User: Which surface of the target, a putative bacterial pre-16S rRNA nuclease, does this 91-residue minibinder cover?

Target: MRILAIDYGRKKCGIAITDKENKVVIPYGIIKTSEIFEKLKEIINQKGIKKIVIGLPLSLSGKEVEITKDVYNFKEKIEKKFHLEVILFDERMTSKIFKEKNSDDLSAMVILENYLKFSKIQKSS

Starting binder: QNLEGLTRSERGLVYLGRKIAYALKYLREAKSPEEKRAELEFLKEILENVKLHLDYSENSDDPDFNLGYGDKYFKALKAFFKEVEKIVAAQ

Modelled complex:
């Protein structure tokens, strides 16, 4: 049972996945946004994806930016098509700001690593 | 994107190496004991992820997590991880 993360962009989406035990993360590629639903269907079925995490794009001050609404709409479309749990994850919840420009699938890897760290803290209570 | 024929797992390890490089810079620039301790904890977290990654790739049949082995560059990256472990342990 794996988790998949998406760094959503208007032209391209970055993908990352976990191992079967949700302990380790790898980058999994970059997909044209126009093809994202077809490719997600394949990945979800082939890898046994049970949960999707999408980075929530906010400014450093927490304000919505122009692409934020596109992410909300994307979440709704995924939920309707795949009937999977979809989590929006705020990257600002880490204690460190990572400002180096990454490729989209490395950004998705960061999202998923931080999500797994946050989820472990929640479960320990 | 596949860099120099690296597997997806190998690309992930290169990324963890880049995170370490940034964390070492922040450690060097730390101005207070609290900042230094936070950067050391961050380095420990990254090194644990490296260890889990390597352990899973070596003990799993999961083709998405295979390591190419035999690439001299990747061998040098593993040696770098070990040197960073010594730095953290010496603190």
């Amino acid at each position: 049972m794996r988790i998949l993360a998406i760094d959503y962009g208007r032209k391209k989406c970055g993908i990352a996945i976990t191992d079967k035990e949700n302990k380790v993360v790898i980058p999994y590629g970059i997909i044209k946004t126009s093809e994202i639903f077809e490719k997600l269907k394949e990945i979800i079925n082939q890898k046994g994806i049970k949960k999707i995490v999408i980075g929530l794009p906010l400014s450093l001050s927490g304000k919505e930016v122009e692409i934020t609404k596109d992410v909300y709409n994307f979440k709704e479309k995924i939920e309707k098509k795949f009937h999977l749990e979809v989590i929006l994850f705020d990257e600002r919840m880490t204690s460190k700001i990572f400002k180096e420009k990454n490729s989209d699938d490395l950004s998705a890897m960061v999202i998923l690593e931080n999500y797994l760290k946050f989820s472990k803290i929640q479960k320990s209570s | 994107q596949n860099l120099e024929g690296l597997t997806r797992s190998e690309r992930g390890l290169v990324y963890l190496g880049r995170k370490i490089a940034y964390a070492l810079k922040y450690l060097r620039e730390a101005k207070s004991p609290e900042e230094k301790r936070a950067e050391l904890e961050f380095l420990k977290e990254i090194l644990e992820n490296v260890k889990l990654h390597l352990d899973y790739s070596e003990n799993s049949d999961d083709p998405d997590f295979n390591l190419g082995y035999g690439d001299k560059y990747f061998k040098a990256l593993k040696a770098f991880f070990k040197e960073v472990e010594k730095i953290v342990a010496a603190q």

Reply: Two binder helices and a loop cover the target's strands and loop around T18–Y28, together with its helix-and-loop stretch from S95 to K117. All structures and binding effects here are model predictions, not experimental findings.

User: Is the interaction likely to be reinforced by R11I with F42Q in the binder?

Reply: Yes, likely reinforced, so this mutant becomes the incumbent. On helix 1, I11 gives up arginine's salt bridge to target D105 but still rests against target P27, a natural partner for a nonpolar side chain. On helix 2, Q42 brushes target S95 and I97, where F42 has no steady contact. Binder K19 and Y22 also gain packing on target I97. Either replacement could be responsible.

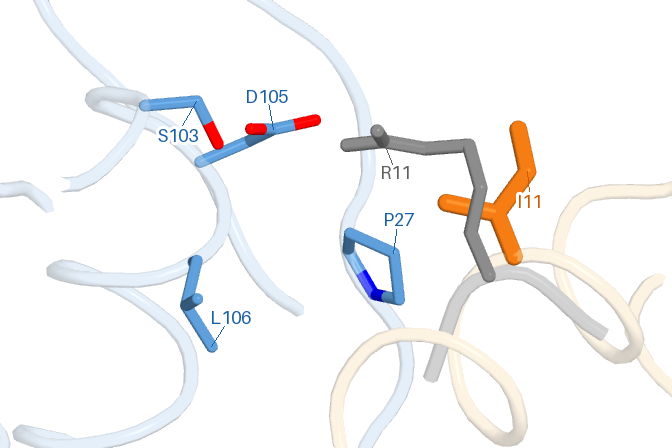
R11I beside target P27, S103, D105 and L106, with the old side chain gray, the new one orange and target residues blue. Here and below, any dashes link polar atoms that lie close in one sampled model; only those that persist from model to model count as bonds in the text.

User: Give me a call on I11R with Y22A: keep, cut, or indifferent?

Reply: Cut; predicted binding worsens. R11 restores the salt bridge to target D105, but alanine on helix 1 cannot replace Y22's packing on target I97 and E100 or its hydrogen bond to target N102. Binder Y15 also loses its hydrogen bond to target S103.

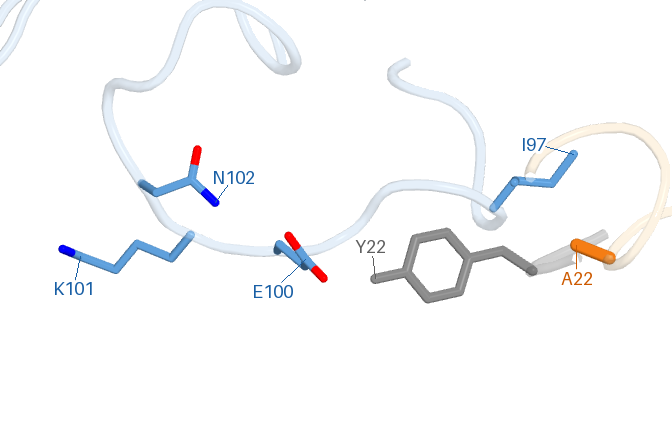
Y22A with target I97, E100, K101 and N102.

User: Does the Y26N, H53A mutant outperform the incumbent?

Reply: No, it is predicted to underperform by a wide margin. In the incumbent, Y26 on helix 1 lies against target K96 and E100 and hydrogen-bonds to the latter, while H53 on helix 2 covers target V24. Removing both rings plausibly weakens two separate footholds, but the mutant yields no reliable pose to inspect.

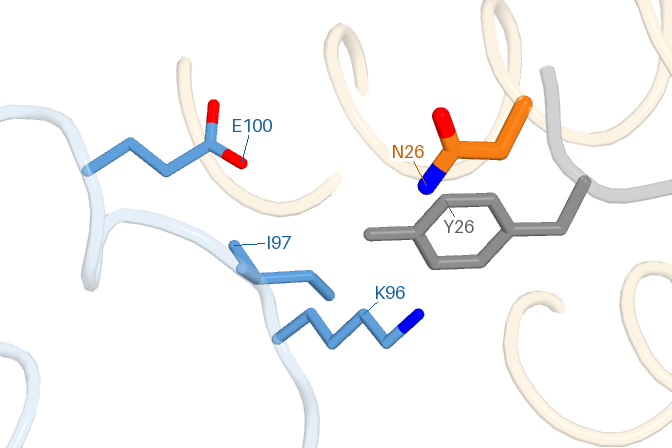
Y26N with target K96, I97 and E100.

User: Would I11M with G12K count as affinity-maturing?

Reply: No, it erodes predicted affinity. M11 stays on target P27. Where G12 only grazes the target, lysine reaches the V25 backbone, packs on M109 and pairs with E113. Yet binder Y15 loses its contact with target P27 and its hydrogen bonds to target S103 and D105, suggesting that the new side chains displace it.

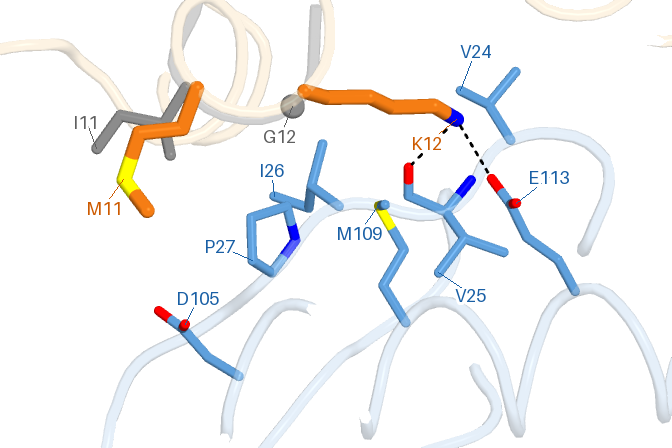
G12K and I11M with target V24–P27, D105, M109 and E113.

User: Tell me if Y15F with E39F compromises binding.

Reply: Yes, severely, in the prediction. Without a hydroxyl, F15 on helix 1 cannot hydrogen-bond to target S103 and D105, and its packing shifts from target P27 toward F98 and V110. On helix 2, F39 trades a salt bridge with target K96 for packing on target I97. Both replacements sacrifice polar partnerships, which may explain the drop.

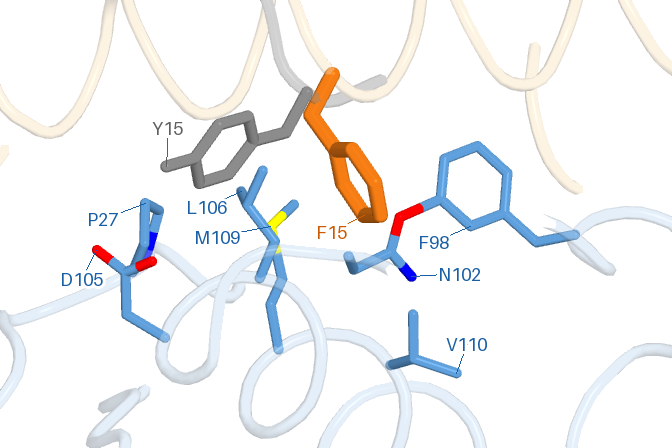
Y15F with target P27, F98, N102, D105, L106, M109 and V110.

User: Are Y22A and Y26K likely to reinforce the interaction?

Reply: No, they likely undermine it. The two tyrosines, a turn apart, cover target K96, I97 and E100, whereas neither replacement holds a steady contact. Lysine could in principle pair with target E100, but does not here. Binder E39 also loses its salt bridge to target K96.

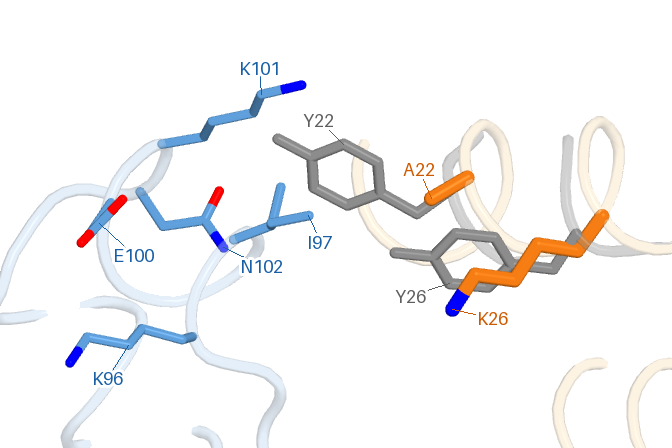
Y22A and Y26K with target K96, I97 and E100–N102.

User: What is your call on Y15H with K25L?

Reply: Cut; predicted binding worsens sharply. Of tyrosine's packing and hydrogen bonds, H15 retains only packing on target L106. L25, also on helix 1, loses lysine's light touch on target E100, and neighboring binder Y26 loses its hydrogen bond to that glutamate. The pair does not reveal which replacement costs more.

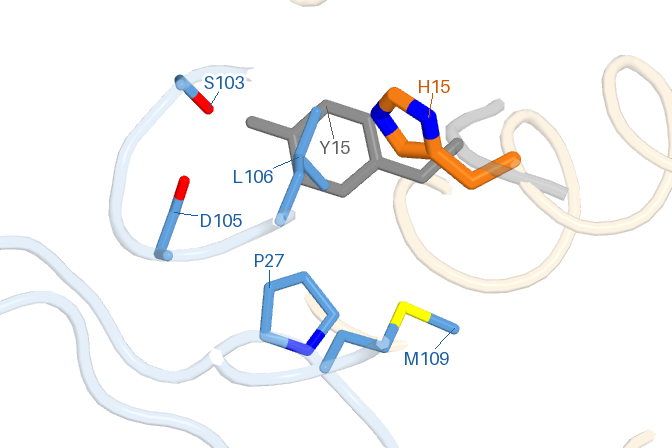
Y15H with target P27, S103, D105, L106 and M109.

User: Is it fair to say that E39R with L52P beats the incumbent?

Reply: No, it falls far behind in the prediction. R39 loses the salt bridge to target K96, now facing a like charge. P52 skims target K23 and V24 just as leucine does, but proline lacks a backbone NH and may distort helix 2. Binder Y15 again loses both hydrogen bonds.

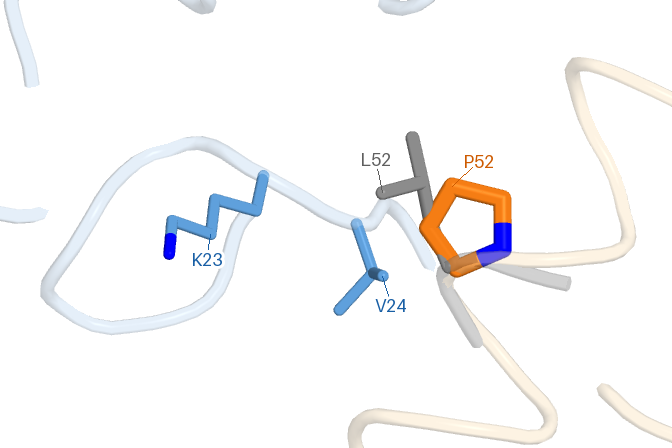
L52P with target K23 and V24.

User: Would L16V with Y26D mature affinity?

Reply: No, modelled affinity declines. The shorter V16 on helix 1 hardly reaches target M109, which leucine packs against. D26 has no steady contact, probably being too short to span target K96 and E100 and repelled by the latter. Binder E39's salt bridge disappears too.

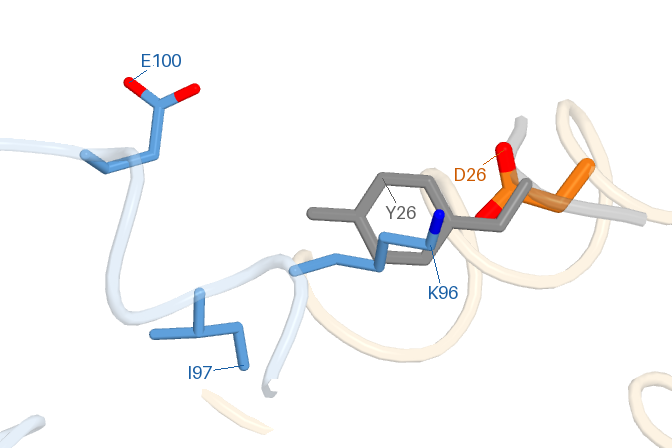
Y26D with target K96, I97 and E100.

User: Do Y56R and F65W compromise binding?

Reply: Yes, they are predicted to weaken it. On helix 2, R56 exchanges tyrosine's packing on target D19 and V24 for salt bridges with target D19 and E21. In the binder's loop, W65 keeps phenylalanine's contacts with target D19, V24 and I26. Exposed charge pairs may be poor compensation for ring packing, though tryptophan's bulk could also contribute.

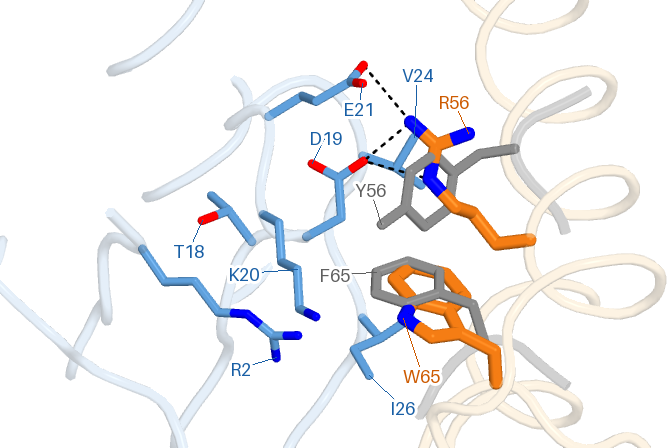
F65W and Y56R with target R2, T18–E21, V24 and I26.

User: Is I11R with Y26D likely to strengthen the interaction?

Reply: No, it is likely weakened. R11 adds a hydrogen bond to target S103 and a salt bridge to target D105, and this time D26 pairs with target K96. However, Y26's packing is gone, binder Y15 loses its bond to S103, and binder Y22 leaves target I97. Arginine may be competing with Y15 for partners.

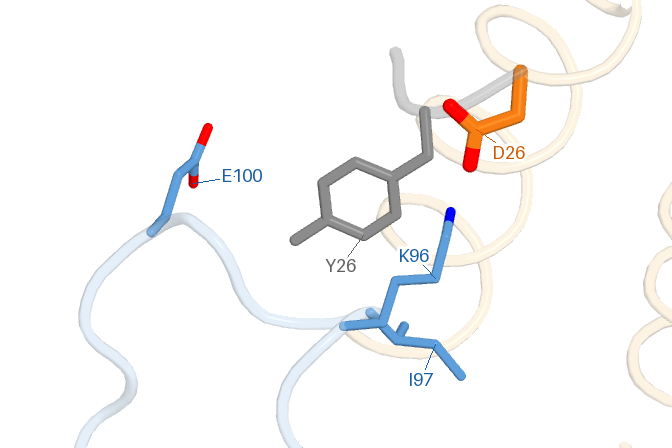
Y26D with target K96, I97 and E100.

User: Keep, cut, or indifferent on L16N with I46L?

Reply: Keep; predicted binding improves, and this mutant is the new incumbent. N16 only grazes target M109 and E113, giving up leucine's packing on M109. L46 on helix 2 skims target I97, as isoleucine does. Binder K19 loses contact with target V110. These contacts do not explain the gain.

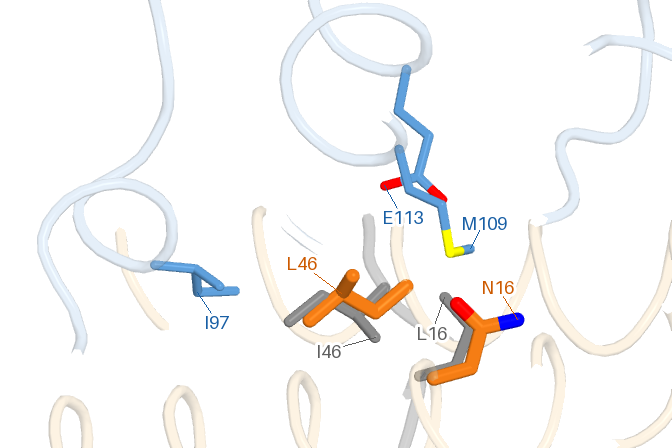
L16N and I46L with target I97, M109 and E113.

User: Does the Y15H, A21E mutant outperform this incumbent?

Reply: No, predicted performance is on par, so the incumbent stays. Here H15 keeps tyrosine's packing on target P27, D105, L106 and M109 and its hydrogen bond to D105, losing only the bond to target S103. Binder R18 gains packing on target L106. Position 21 on helix 1 has no steady contact either way.

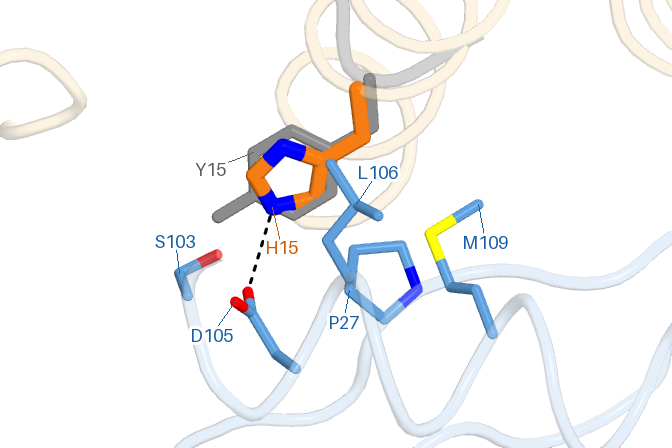
Y15H with target P27, S103, D105, L106 and M109.

User: Would Y15H with R37K be affinity-maturing?

Reply: No, predicted affinity stays flat, and neither is carried forward. H15 makes the same contacts as in the previous mutant, while position 37 on helix 2 stays clear of the target. A ring with a hydrogen-bond donor seems sufficient at 15 in this background. The earlier drop with Y15H may therefore reflect K25L or the different residues at 16 and 46.

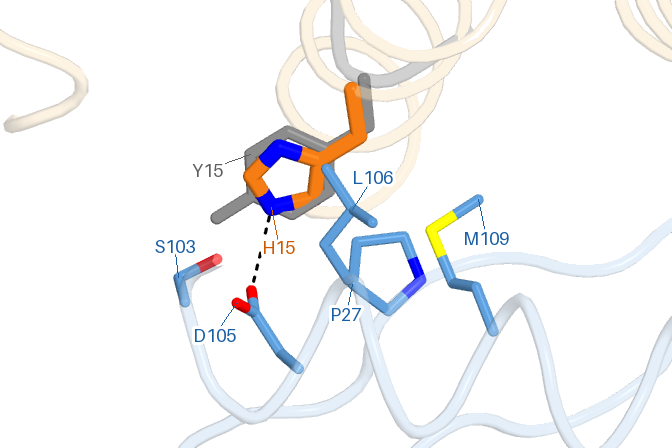
Y15H with target P27, S103, D105, L106 and M109.

User: Tell me whether I11R with N49T compromises binding.

Reply: Yes, computed binding suffers. On helix 2, T49 just brushes target E113, as asparagine does. R11 keeps isoleucine's contact with target P27 and engages target S103 and D105, while binder Y15 loses all three and shifts toward target N102 and V110. This again suggests competition, although I11R never appears alone.

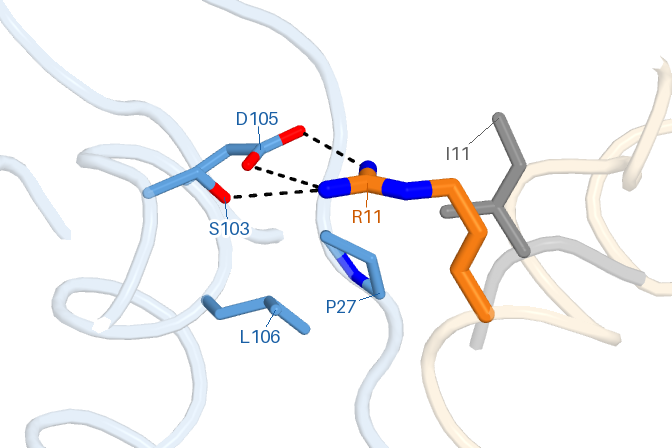
I11R with target P27, S103, D105 and L106.

User: Are Q42H and Y56H likely to reinforce the interaction?

Reply: No, they likely undermine it. H42 loses glutamine's faint contacts with target S95 and I97. The smaller ring of H56 still lies on target D19 but no longer reaches target V24, a contact also lost with Y56R. Binder Y26 loses its hydrogen bond to target E100 as well.

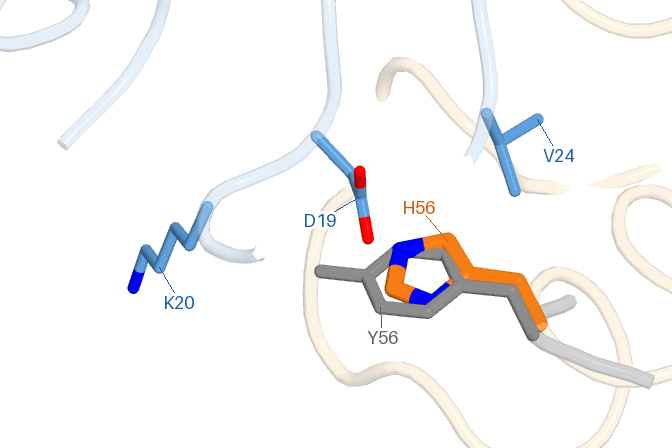
Y56H with target D19, K20 and V24.

User: Which design is best overall, and what does this target want from a binder?

Reply: The best carries R11I, L16N, F42Q and I46L. It has a confidently modelled interface and is predicted to bind far better than the start.

Final binder: QNLEGLTRSEIGLVYNGRKIAYALKYLREAKSPEEKRAELEQLKELLENVKLHLDYSENSDDPDFNLGYGDKYFKALKAFFKEVEKIVAAQ

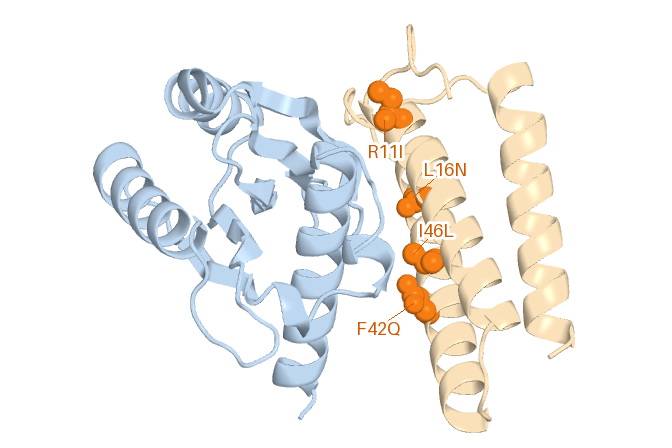
The whole final complex, with the target pale blue, the binder pale orange and side chains that differ from the start as orange spheres.

The predictions favor a row of rings along binder helix 1. Position 15 suits tyrosine, or histidine in the final background, packing among target P27, L106 and M109 while hydrogen-bonding to target D105. Tyrosines at 22 and 26 cover target K96, I97 and E100. Nonpolar I11 on target P27 appears to leave Y15's polar partners free, and position 16 need not be hydrophobic.

Elsewhere, the favored design places binder H53, Y56 and F65 around target V24 and pairs binder E39 with target K96. Its other salt bridges, never varied directly, join binder K19 to target E113, binder E45 to target K117, and binder D62 and D64 to the target's R2/K47 patch.

The predictions argue against arginine at 11, lysine at 12, proline within helix 2, losing the hydrogen-bond donor at 15 or the acid at 39, and replacing interface tyrosines with small or charged residues. Because replacements come in pairs, each of these preferences is an inference, but a new salt bridge repeatedly fails to make up for a ring that is removed or displaced.